The target was a MoaD/ThiS family protein from Shimia.

Target sequence: MVDVTLWSSMRRFADGQETVSVAGNTVGEVLQNLVTSYPGLEPVIEDGASLAVNGEYAGDSLQMEIKEGDEVFLLQRVRGG

Starting antibody Fv, numbered sequentially along each chain: VH: EVQLQQSGAELVRPGALVKLSCKASGFTYRHSQAHWVKQRPEQGLELIGWIKPSNGEIIYDPKFQDKASITADTSSNTAYLQLSSLTSEDTAVYYCARQTLLLKEYWGQGTTLTVSS VL: DIKMTQSPSSMSASLGESVTITCKASRDIYKELSWYQQKPWKSPKTLIYYSDRLMDGVPSRFSGSGSGQDYSLTISSLESDDTATYYCLQAASDLSTFGSGTKLELK

Modelled complex:
């Protein structure tokens, strides 16, 4: 299980929770499982929200590995580059 | 609902140039890819290449790199496939498909291209 | 470049049976694989994306599974409408590749 911390604007799609737990070994698996558990996140993720794993933003790198204990955030797209 | 509308059938002569189009409607995901796929009669599917309209990134199968030019117009949500120096080997149905970030994929109806001498 | 080996190339099965079609990748593709159905004279239709996710409107008798290099599509309770050619596609590399296809006919 991976603990994913949600940016405050996204928490409304997960019953107000700051952190949610989902299965997954890659960014792609975690994103898919987030959408399965919290369908309201699908448009946000499809519009460019993605994971940061131990401080590194994944973007659309679905194959990036996630290990148990990693620090994982779901972030809205960062503007400016 | 997502719909991909491809341009109509084409009958052209060898050596000509053709530009096929694929307009998406009901599809607003900015991180999508527009794929072009070739299918010769009674053959399997071949990827020609794709474009990410959001940033202009384009990838071609090397087999098509001198044959195909893929572009997109984000204002009209339309992708294009230009094929040059046409030969009988280019006679095929050409499909477009849009793939979302989460890897859902939606297909157009196909455009038949016939290269007749 | 990732090679996809799809098998079998063709098969016959009876109404109500269950069949399984396989695709093997030349390296780990991280579940980034889709399954398509193509009926004669029709465009492909996405059945399954991301290895095991059912596309909206696809009957639940279609199911996908697999990870790493080995993936399968199972069609349970075959109906006459399932006569088609089935393809896999890997989306793990920049240059996606299709399997060679499996032609399914009901006898």
């Amino acid at each position: 299980m991976v603990d994913v911390t949600l940016w405050s604007s996204m928490r409304r799609f997960a019953d107000g929770q700051e952190t949610v737990s989902v299965a997954g070994n890659t960014v792609g698996e975690v994103l898919q499982n987030l959408v399965t558990s919290y369908p309201g996140l699908e448009p946000v993720i499809e519009d460019g929200a993605s994971l940061a794993v131990n401080g590194e933003y994944a973007g659309d790198s679905l194959q990036m590995e996630i290990k148990e204990g990693d620090e994982v955030f779901l972030l809205q797209r960062v503007r400016g580059g | 609902e997502v719909q991909l509308q491809q341009s109509g059938a084409e009958l052209v002569r060898p050596g000509a140039l053709v530009k096929l189009s694929c307009k998406a409607s009901g599809f607003t995901y900015r991180h999508s890819q527009a794929h072009w796929v070739k299918q010769r009669p009674e053959q399997g599917l071949e990827l020609i290449g794709w474009i990410k309209p959001s940033n202009g990134e384009i990838i071609y199968d090397p087999k098509f790199q001198d044959k195909a030019s893929i572009t997109a117009d984000t204002s009209s949500n339309t992708a294009y496939l230009q094929l040059s120096s046409l030969t009988s080997e280019d006679t095929a149905v050409y499909y477009c498909a849009r793939q979302t970030l989460l890897l859902k994929e939606y297909w157009g109806q196909g455009t038949t291209l016939t290269v007749s001498s | 470049d990732i090679k996809m080996t799809q098998s079998p190339s063709s098969m016959s099965a009876s109404l109500g049976e269950s069949v399984t079609i396989t695709c093997k990748a030349s390296r780990d593709i991280y579940k980034e694989l889709s399954w398509y159905q193509q009926k004669p004279w029709k465009s492909p239709k996405t059945l399954i994306y991301y290895s095991d996710r059912l596309m909206d409107g696809v009957p639940s008798r279609f199911s996908g599974s697999g990870s790493g290099q080995d993936y399968s599509l199972t069609i349970s309770s075959l109906e006459s409408d399932d006569t088609a050619t089935y393809y896999c596609l890997q989306a793990a590399s920049d240059l996606s590749t299709f399997g060679s296809g499996t032609k399914l006919e009901l006898k």

All structures, and all gains or losses in binding, were computed rather than measured.

## Mutant 1: light Y30V and Y50E

The mutant carrying light Y30V and Y50E was predicted to bind far less strongly than the starting design, which remained the current lead. Light Y30 in CDR-L1 had rested against target Q63. Light Y50 in CDR-L2 had lain against target E29 and Q32 and hydrogen-bonded to the E29 backbone. The mutant could not be placed reliably on the target. Losing both rings and putting an acid beside target E29 were both plausible liabilities.

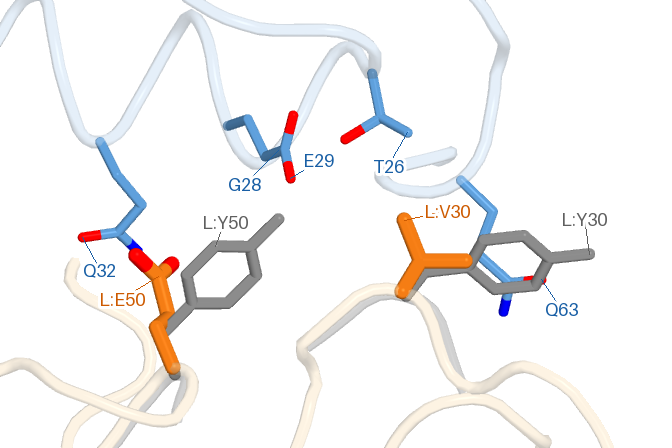
Light Y50E and Y30V, laid onto the earlier pose near target E29, Q32 and Q63, with old side chains gray, new ones orange and target residues blue. These views use one predicted model apiece and draw its polar contacts as dashes; the text follows the consensus of the predictions, so the two can differ.

## Mutant 2: heavy L101F and light E32M

With heavy L101F and light E32M, predicted binding improved, and this mutant became the current lead. In CDR-H3, heavy L101 had touched target I45 and D60. Phenylalanine kept these contacts and the backbone hydrogen bond to target E46, and also reached L31, E46, G59 and L62. In CDR-L1, light E32 had leaned on target Q63, whereas methionine met L62. Both mutations brought nonpolar surface to hydrophobic target residues, a likely source of the gain, though their shares could not be separated.

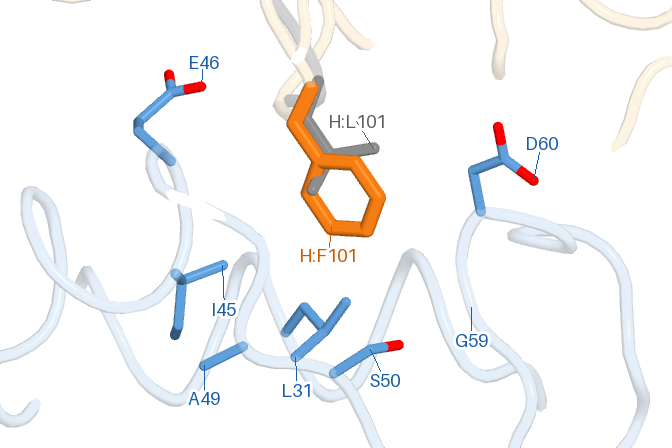
Heavy L101F among target L31, I45, E46, G59 and D60.

## Mutant 3: heavy L102F and light Y49L

After heavy L102F and light Y49L, the modelled interface was much less stable, and both were dropped. Heavy L102 in CDR-H3 had nestled against target I45 and E46, its backbone hydrogen-bonded to Q32 and E46. Light Y49, a framework residue, had only grazed target Q32. No dependable pose emerged. A rigid ring may have fitted poorly in the leucine's place, or removing the tyrosine may have unsettled the neighboring loops.

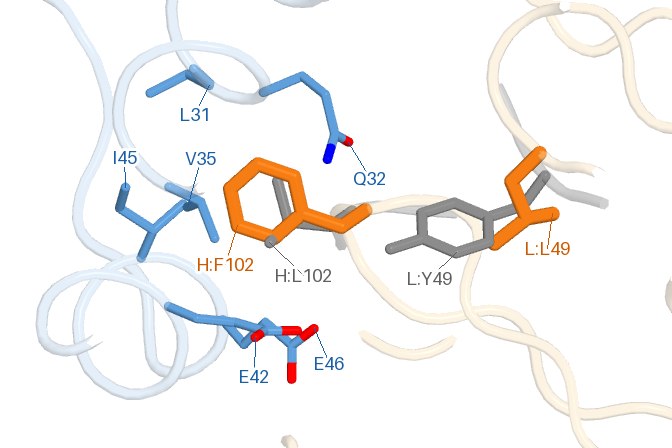
Heavy L102F and light Y49L, with target Q32, V35, I45 and E46.

## Mutant 4: light Y50Q and A92S

Light Y50Q with A92S seemed to hurt predicted binding badly, leaving the current lead unchanged. Light Y50 had covered target G28, E29 and Q32, while light A92 in CDR-L3 had merely brushed Q63. The mutant's position on the target was uncertain. Glutamine is neutral, so charge repulsion could not explain this result. Loss of the flat aromatic face was a likelier cause, although the serine may have contributed.

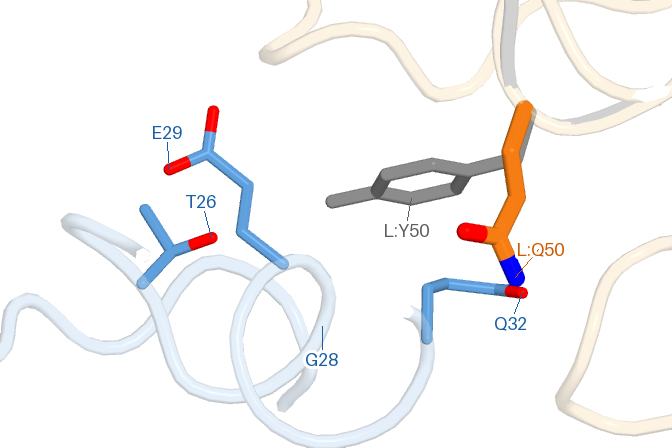
Light Y50Q, laid onto the earlier pose beside target G28, E29 and Q32.

## Mutant 5: heavy T100E and L102Q

The heavy T100E and L102Q mutant was expected to bind far more weakly and was set aside. Heavy T100 in CDR-H3 had hydrogen-bonded to target E46, and heavy L102 had sat against I45 and E46. No convincing complex formed in the model. Glutamate would replace a hydrogen-bond donor with a negative charge facing another, and glutamine would bring a polar amide to a hydrophobic contact. Either could have been costly.

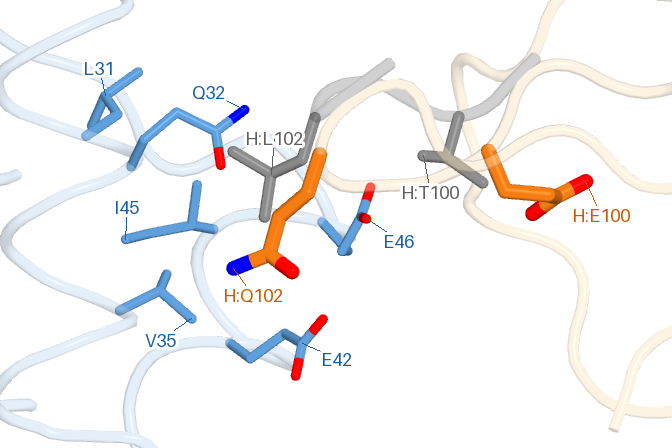
Heavy L102Q and T100E, laid onto the earlier pose near target Q32, I45 and E46.

## Mutant 6: heavy L103K and light Y50D

For heavy L103K with light Y50D, the computed verdict was sharply worse binding, and the current lead stood. Heavy L103 in CDR-H3 had contacted target L62, and light Y50 had covered the patch around E29. This mutant also lacked a trustworthy pose. Lysine would place a charge near a leucine, while aspartate would remove the ring and face an acid. The pairing left the cause open, but loss of the light Y50 ring had become a recurring suspect.

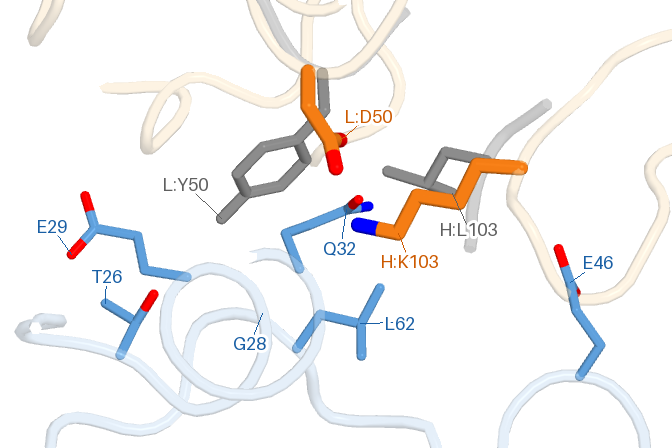
Light Y50D and heavy L103K, laid onto the earlier pose with target E29, Q32 and L62.

## Mutant 7: light A91S and A92V

Light A91S and A92V gave a plausibly more stable interface in the model, and both entered the current lead. At light position 91 in CDR-L3, neither alanine nor serine made a lasting target contact. Next door, valine settled against target Q63, which alanine had hardly reached, while light R53 lost its packing against target Q32. The branched valine probably filled spare room, though an indirect effect of serine on the loop remained possible.

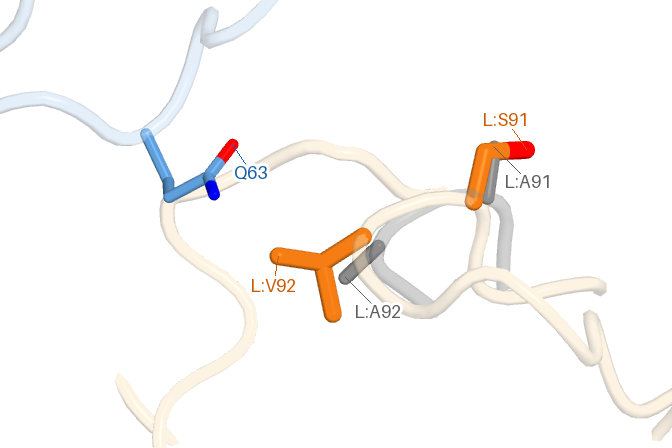
Light A92V and A91S near target Q63.

## Mutant 8: heavy H31R

Heavy H31R appeared to help predicted binding and was carried into the current lead. The histidine in CDR-H1 had touched target D47 and G48 and hydrogen-bonded to the D47 backbone. Arginine formed a salt bridge with target D60 and hydrogen bonds to S50 and the backbones of I45, A49 and G59. It also lay along target E46 and G48, with a backbone-to-backbone hydrogen bond to E46.

Its long reach and positively charged, donor-rich tip evidently suited this cluster of oxygen atoms. The gain came despite some lost packing at heavy T100 and L102 and a close approach of heavy R30 to the like-charged target R77. As a lone mutation, H31R could take the credit.

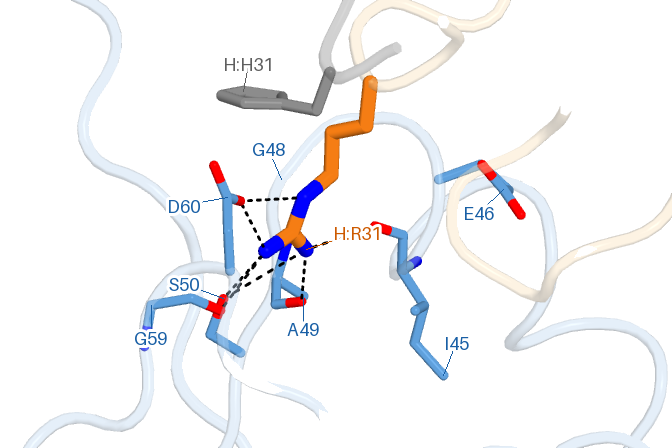
Heavy H31R among target I45, E46, A49, S50, G59 and D60.

## Mutant 9: heavy R30V and L102Y

The heavy R30V and L102Y mutant probably bound much less strongly, by prediction, and was not kept. Heavy R30 in CDR-H1 had touched target D47 and R77 and hydrogen-bonded to the D47 backbone. Valine escaped the like charge but only skimmed target E46 and D47. Tyrosine at heavy 102 spread beyond the leucine's contacts to target L31, E42 and E46, yet lost the backbone hydrogen bond to E46. The bonds from heavy T100 to target E46 and heavy R31 to target S50 also vanished. Wider packing apparently did not repay the lost polar contacts.

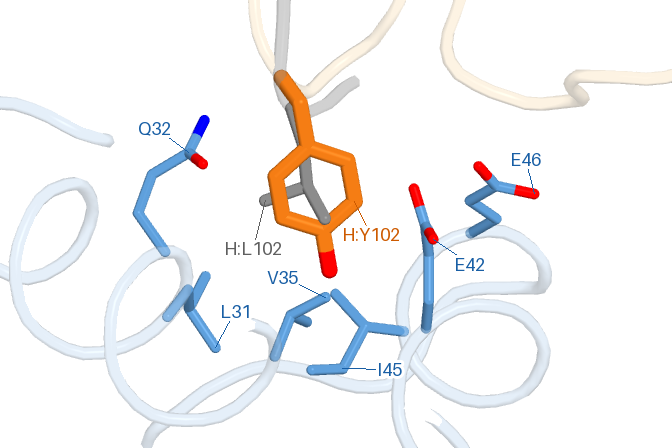
Heavy L102Y among target L31, Q32, V35, E42, I45 and E46.

## Mutant 10: light Y30F and Y50F

With light Y30F and Y50F, predicted binding held about steady, and the current lead kept its tyrosines. Light F30 still met target Q63, and light F50 still covered G28, E29 and Q32. The hydrogen bond to the target E29 backbone disappeared, as did that from heavy R30 to target D47. Set against the earlier mutants at light 50, this suggested that the ring mattered more than its hydroxyl.

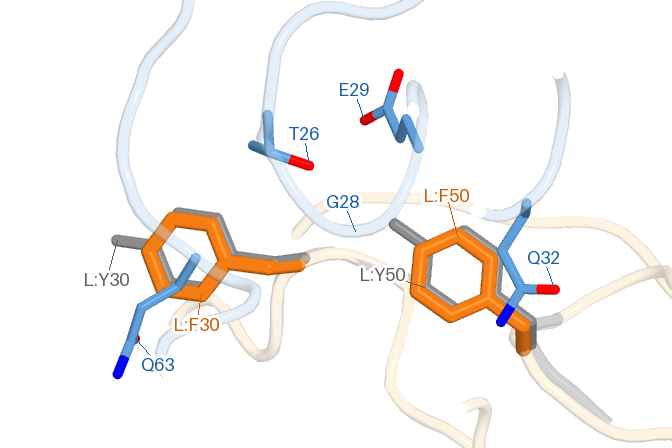
Light Y50F and Y30F beside target G28, E29, Q32 and Q63.

## Mutant 11: heavy R31M and T100N

The computed interface after heavy R31M and T100N was less stable, so neither was retained. Methionine kept only the contact with target G48, surrendering the arginine's salt bridge and hydrogen bonds. Asparagine bonded to target E46 as threonine had. Heavy Y29 gained a hydrogen bond to target E46, but the backbones of heavy F101 and L102 lost theirs. A long side chain without hydrogen-bond donors seemed a poor substitute for arginine, though asparagine may also have disturbed CDR-H3.

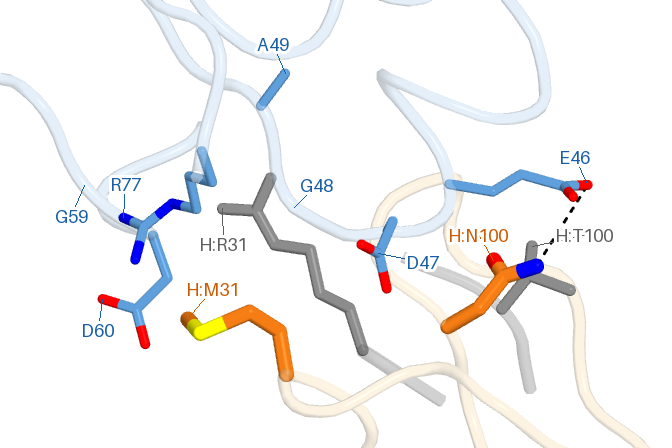
Heavy R31M and T100N near target E46, G48, G59 and D60.

## Mutant 12: heavy R31T and light Y30W

Heavy R31T with light Y30W seemed to hurt binding in the prediction, and the current lead stayed. Threonine hydrogen-bonded to the target E46 backbone but fell short of S50 and D60. Tryptophan rested on target Q63 much as tyrosine had. Heavy T100 and L102 recovered some packing, and heavy R30 left target R77, without making up the deficit. Loss of the arginine network was the likeliest cause.

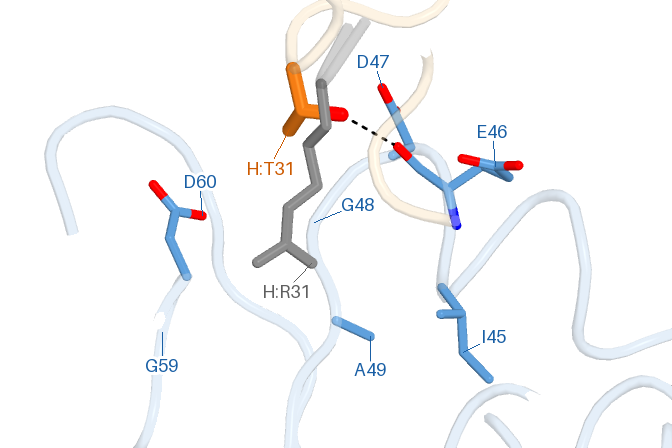
Heavy R31T near target I45, E46, G48 and D60.

## Mutant 13: heavy F101L and L103I

The mutant with heavy F101L and L103I was predicted to bind far less tightly and was discarded. Leucine at heavy 101 kept target D60, L62 and the backbone bond to E46, but lost I45. Isoleucine at heavy 103 touched target L62, where the current lead's leucine made no lasting contact. Heavy R30 and L102 also rearranged their contacts. The result fitted a preference for phenylalanine at heavy 101, but these modest changes did not explain the size of the drop.

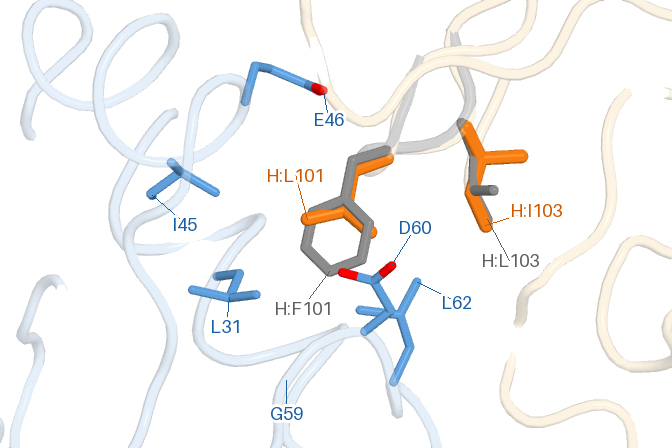
Heavy F101L and L103I with target I45, E46, D60 and L62.

## Mutant 14: heavy K104D and light M32H

For heavy K104D and light M32H, predicted binding worsened greatly, and both were left behind. Heavy K104 in CDR-H3 had formed a salt bridge with target E42, and light M32 had rested on L62. The model gave no reliable arrangement for the mutant. Aspartate would turn attraction into repulsion, and histidine would make a hydrophobic contact more polar.

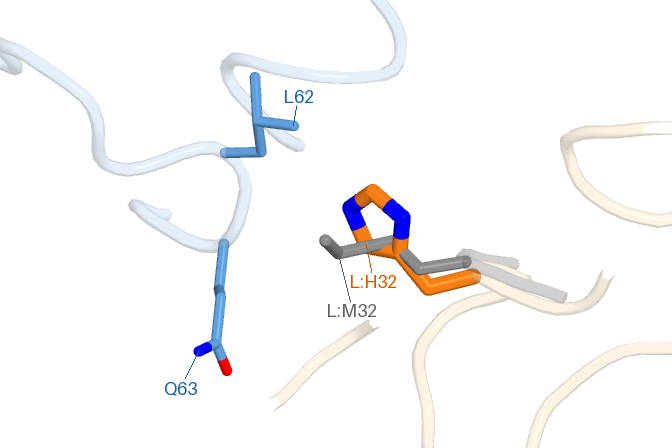
Light M32H, laid onto the earlier pose beside target L62 and Q63.

## Mutant 15: heavy K104E

Heavy K104E alone left the modelled interface far less stable and was not adopted. The salt bridge to target E42 was gone, and glutamate found no lasting partner. The pose shifted, with heavy R31 losing its bond to target S50 and heavy R30 its packing on R77. Charge reversal here was enough for a large predicted loss, probably because the ion pair helped position the antibody.

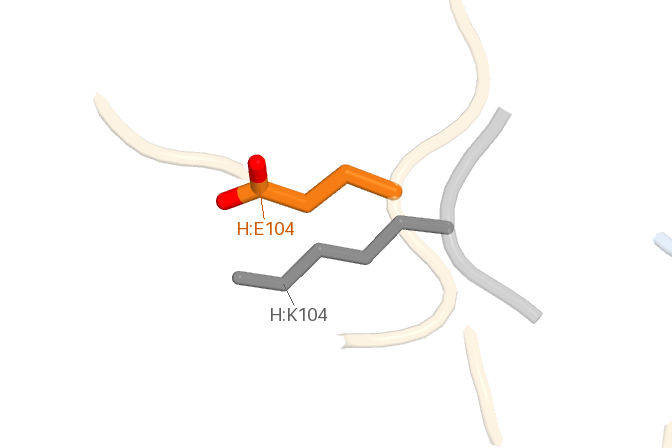
Heavy K104E, with the old binder laid onto the new pose and no target residue close enough to be drawn.

## Mutant 16: heavy K104R

Heavy K104R seemed to matter little for predicted binding, and the current lead kept lysine. Arginine preserved the salt bridge to target E42, while heavy L102 added a contact with L31. Together with the acidic replacements, this suggested that the position needed positive charge and accepted either shape.

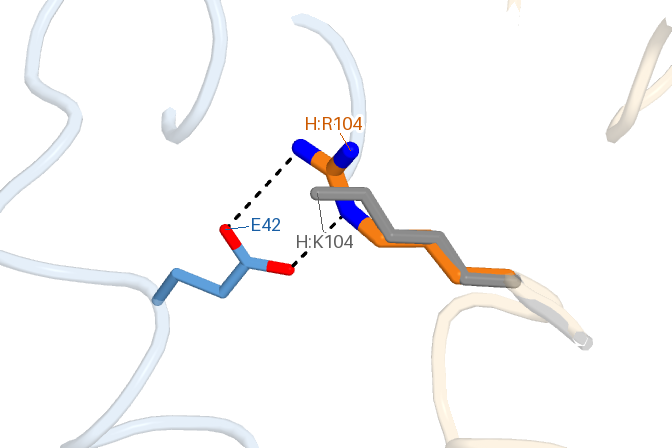
Heavy K104R beside target E42.

## The resulting design

The best design was mutant 8, carrying heavy H31R and L101F with light E32M, A91S and A92V. It was predicted to bind far better than the starting design, and its interface was modelled with confidence.

Final sequence: VH: EVQLQQSGAELVRPGALVKLSCKASGFTYRRSQAHWVKQRPEQGLELIGWIKPSNGEIIYDPKFQDKASITADTSSNTAYLQLSSLTSEDTAVYYCARQTFLLKEYWGQGTTLTVSS VL: DIKMTQSPSSMSASLGESVTITCKASRDIYKMLSWYQQKPWKSPKTLIYYSDRLMDGVPSRFSGSGSGQDYSLTISSLESDDTATYYCLQSVSDLSTFGSGTKLELK

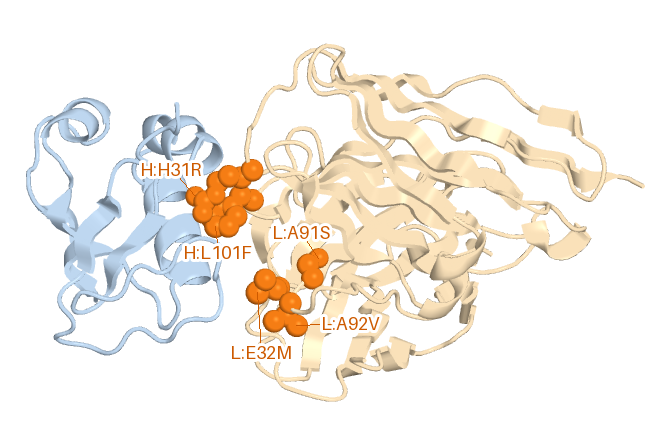
The whole final complex, with the target pale blue, the binder pale orange and side chains that differ from the start as orange spheres.

The predictions favored positive charges facing the target's acids: arginine at heavy 31, reaching target D60, S50 and nearby backbone oxygens, and lysine or arginine at heavy 104, opposite target E42. Salt bridges from heavy K52 to target D60 and light K31 to target E29 were also present but never tested.

Mostly on the evidence of paired mutations, they favored phenylalanine at heavy 101 and leucine at heavy 102 against target I45, with their backbones and heavy T100 hydrogen-bonded to target E46. The light chain did best with tyrosine or phenylalanine at 50 over target G28, E29 and Q32, methionine at 32 against target L62, and an aromatic at 30 and valine at 92 against target Q63.

The clearest thing to avoid was an acid at heavy 104. The predictions also disfavored mutants that put an acid at heavy 100, removed the ring at light 50, replaced heavy R31 with a neutral residue, or exchanged heavy L102 for an aromatic or polar side chain.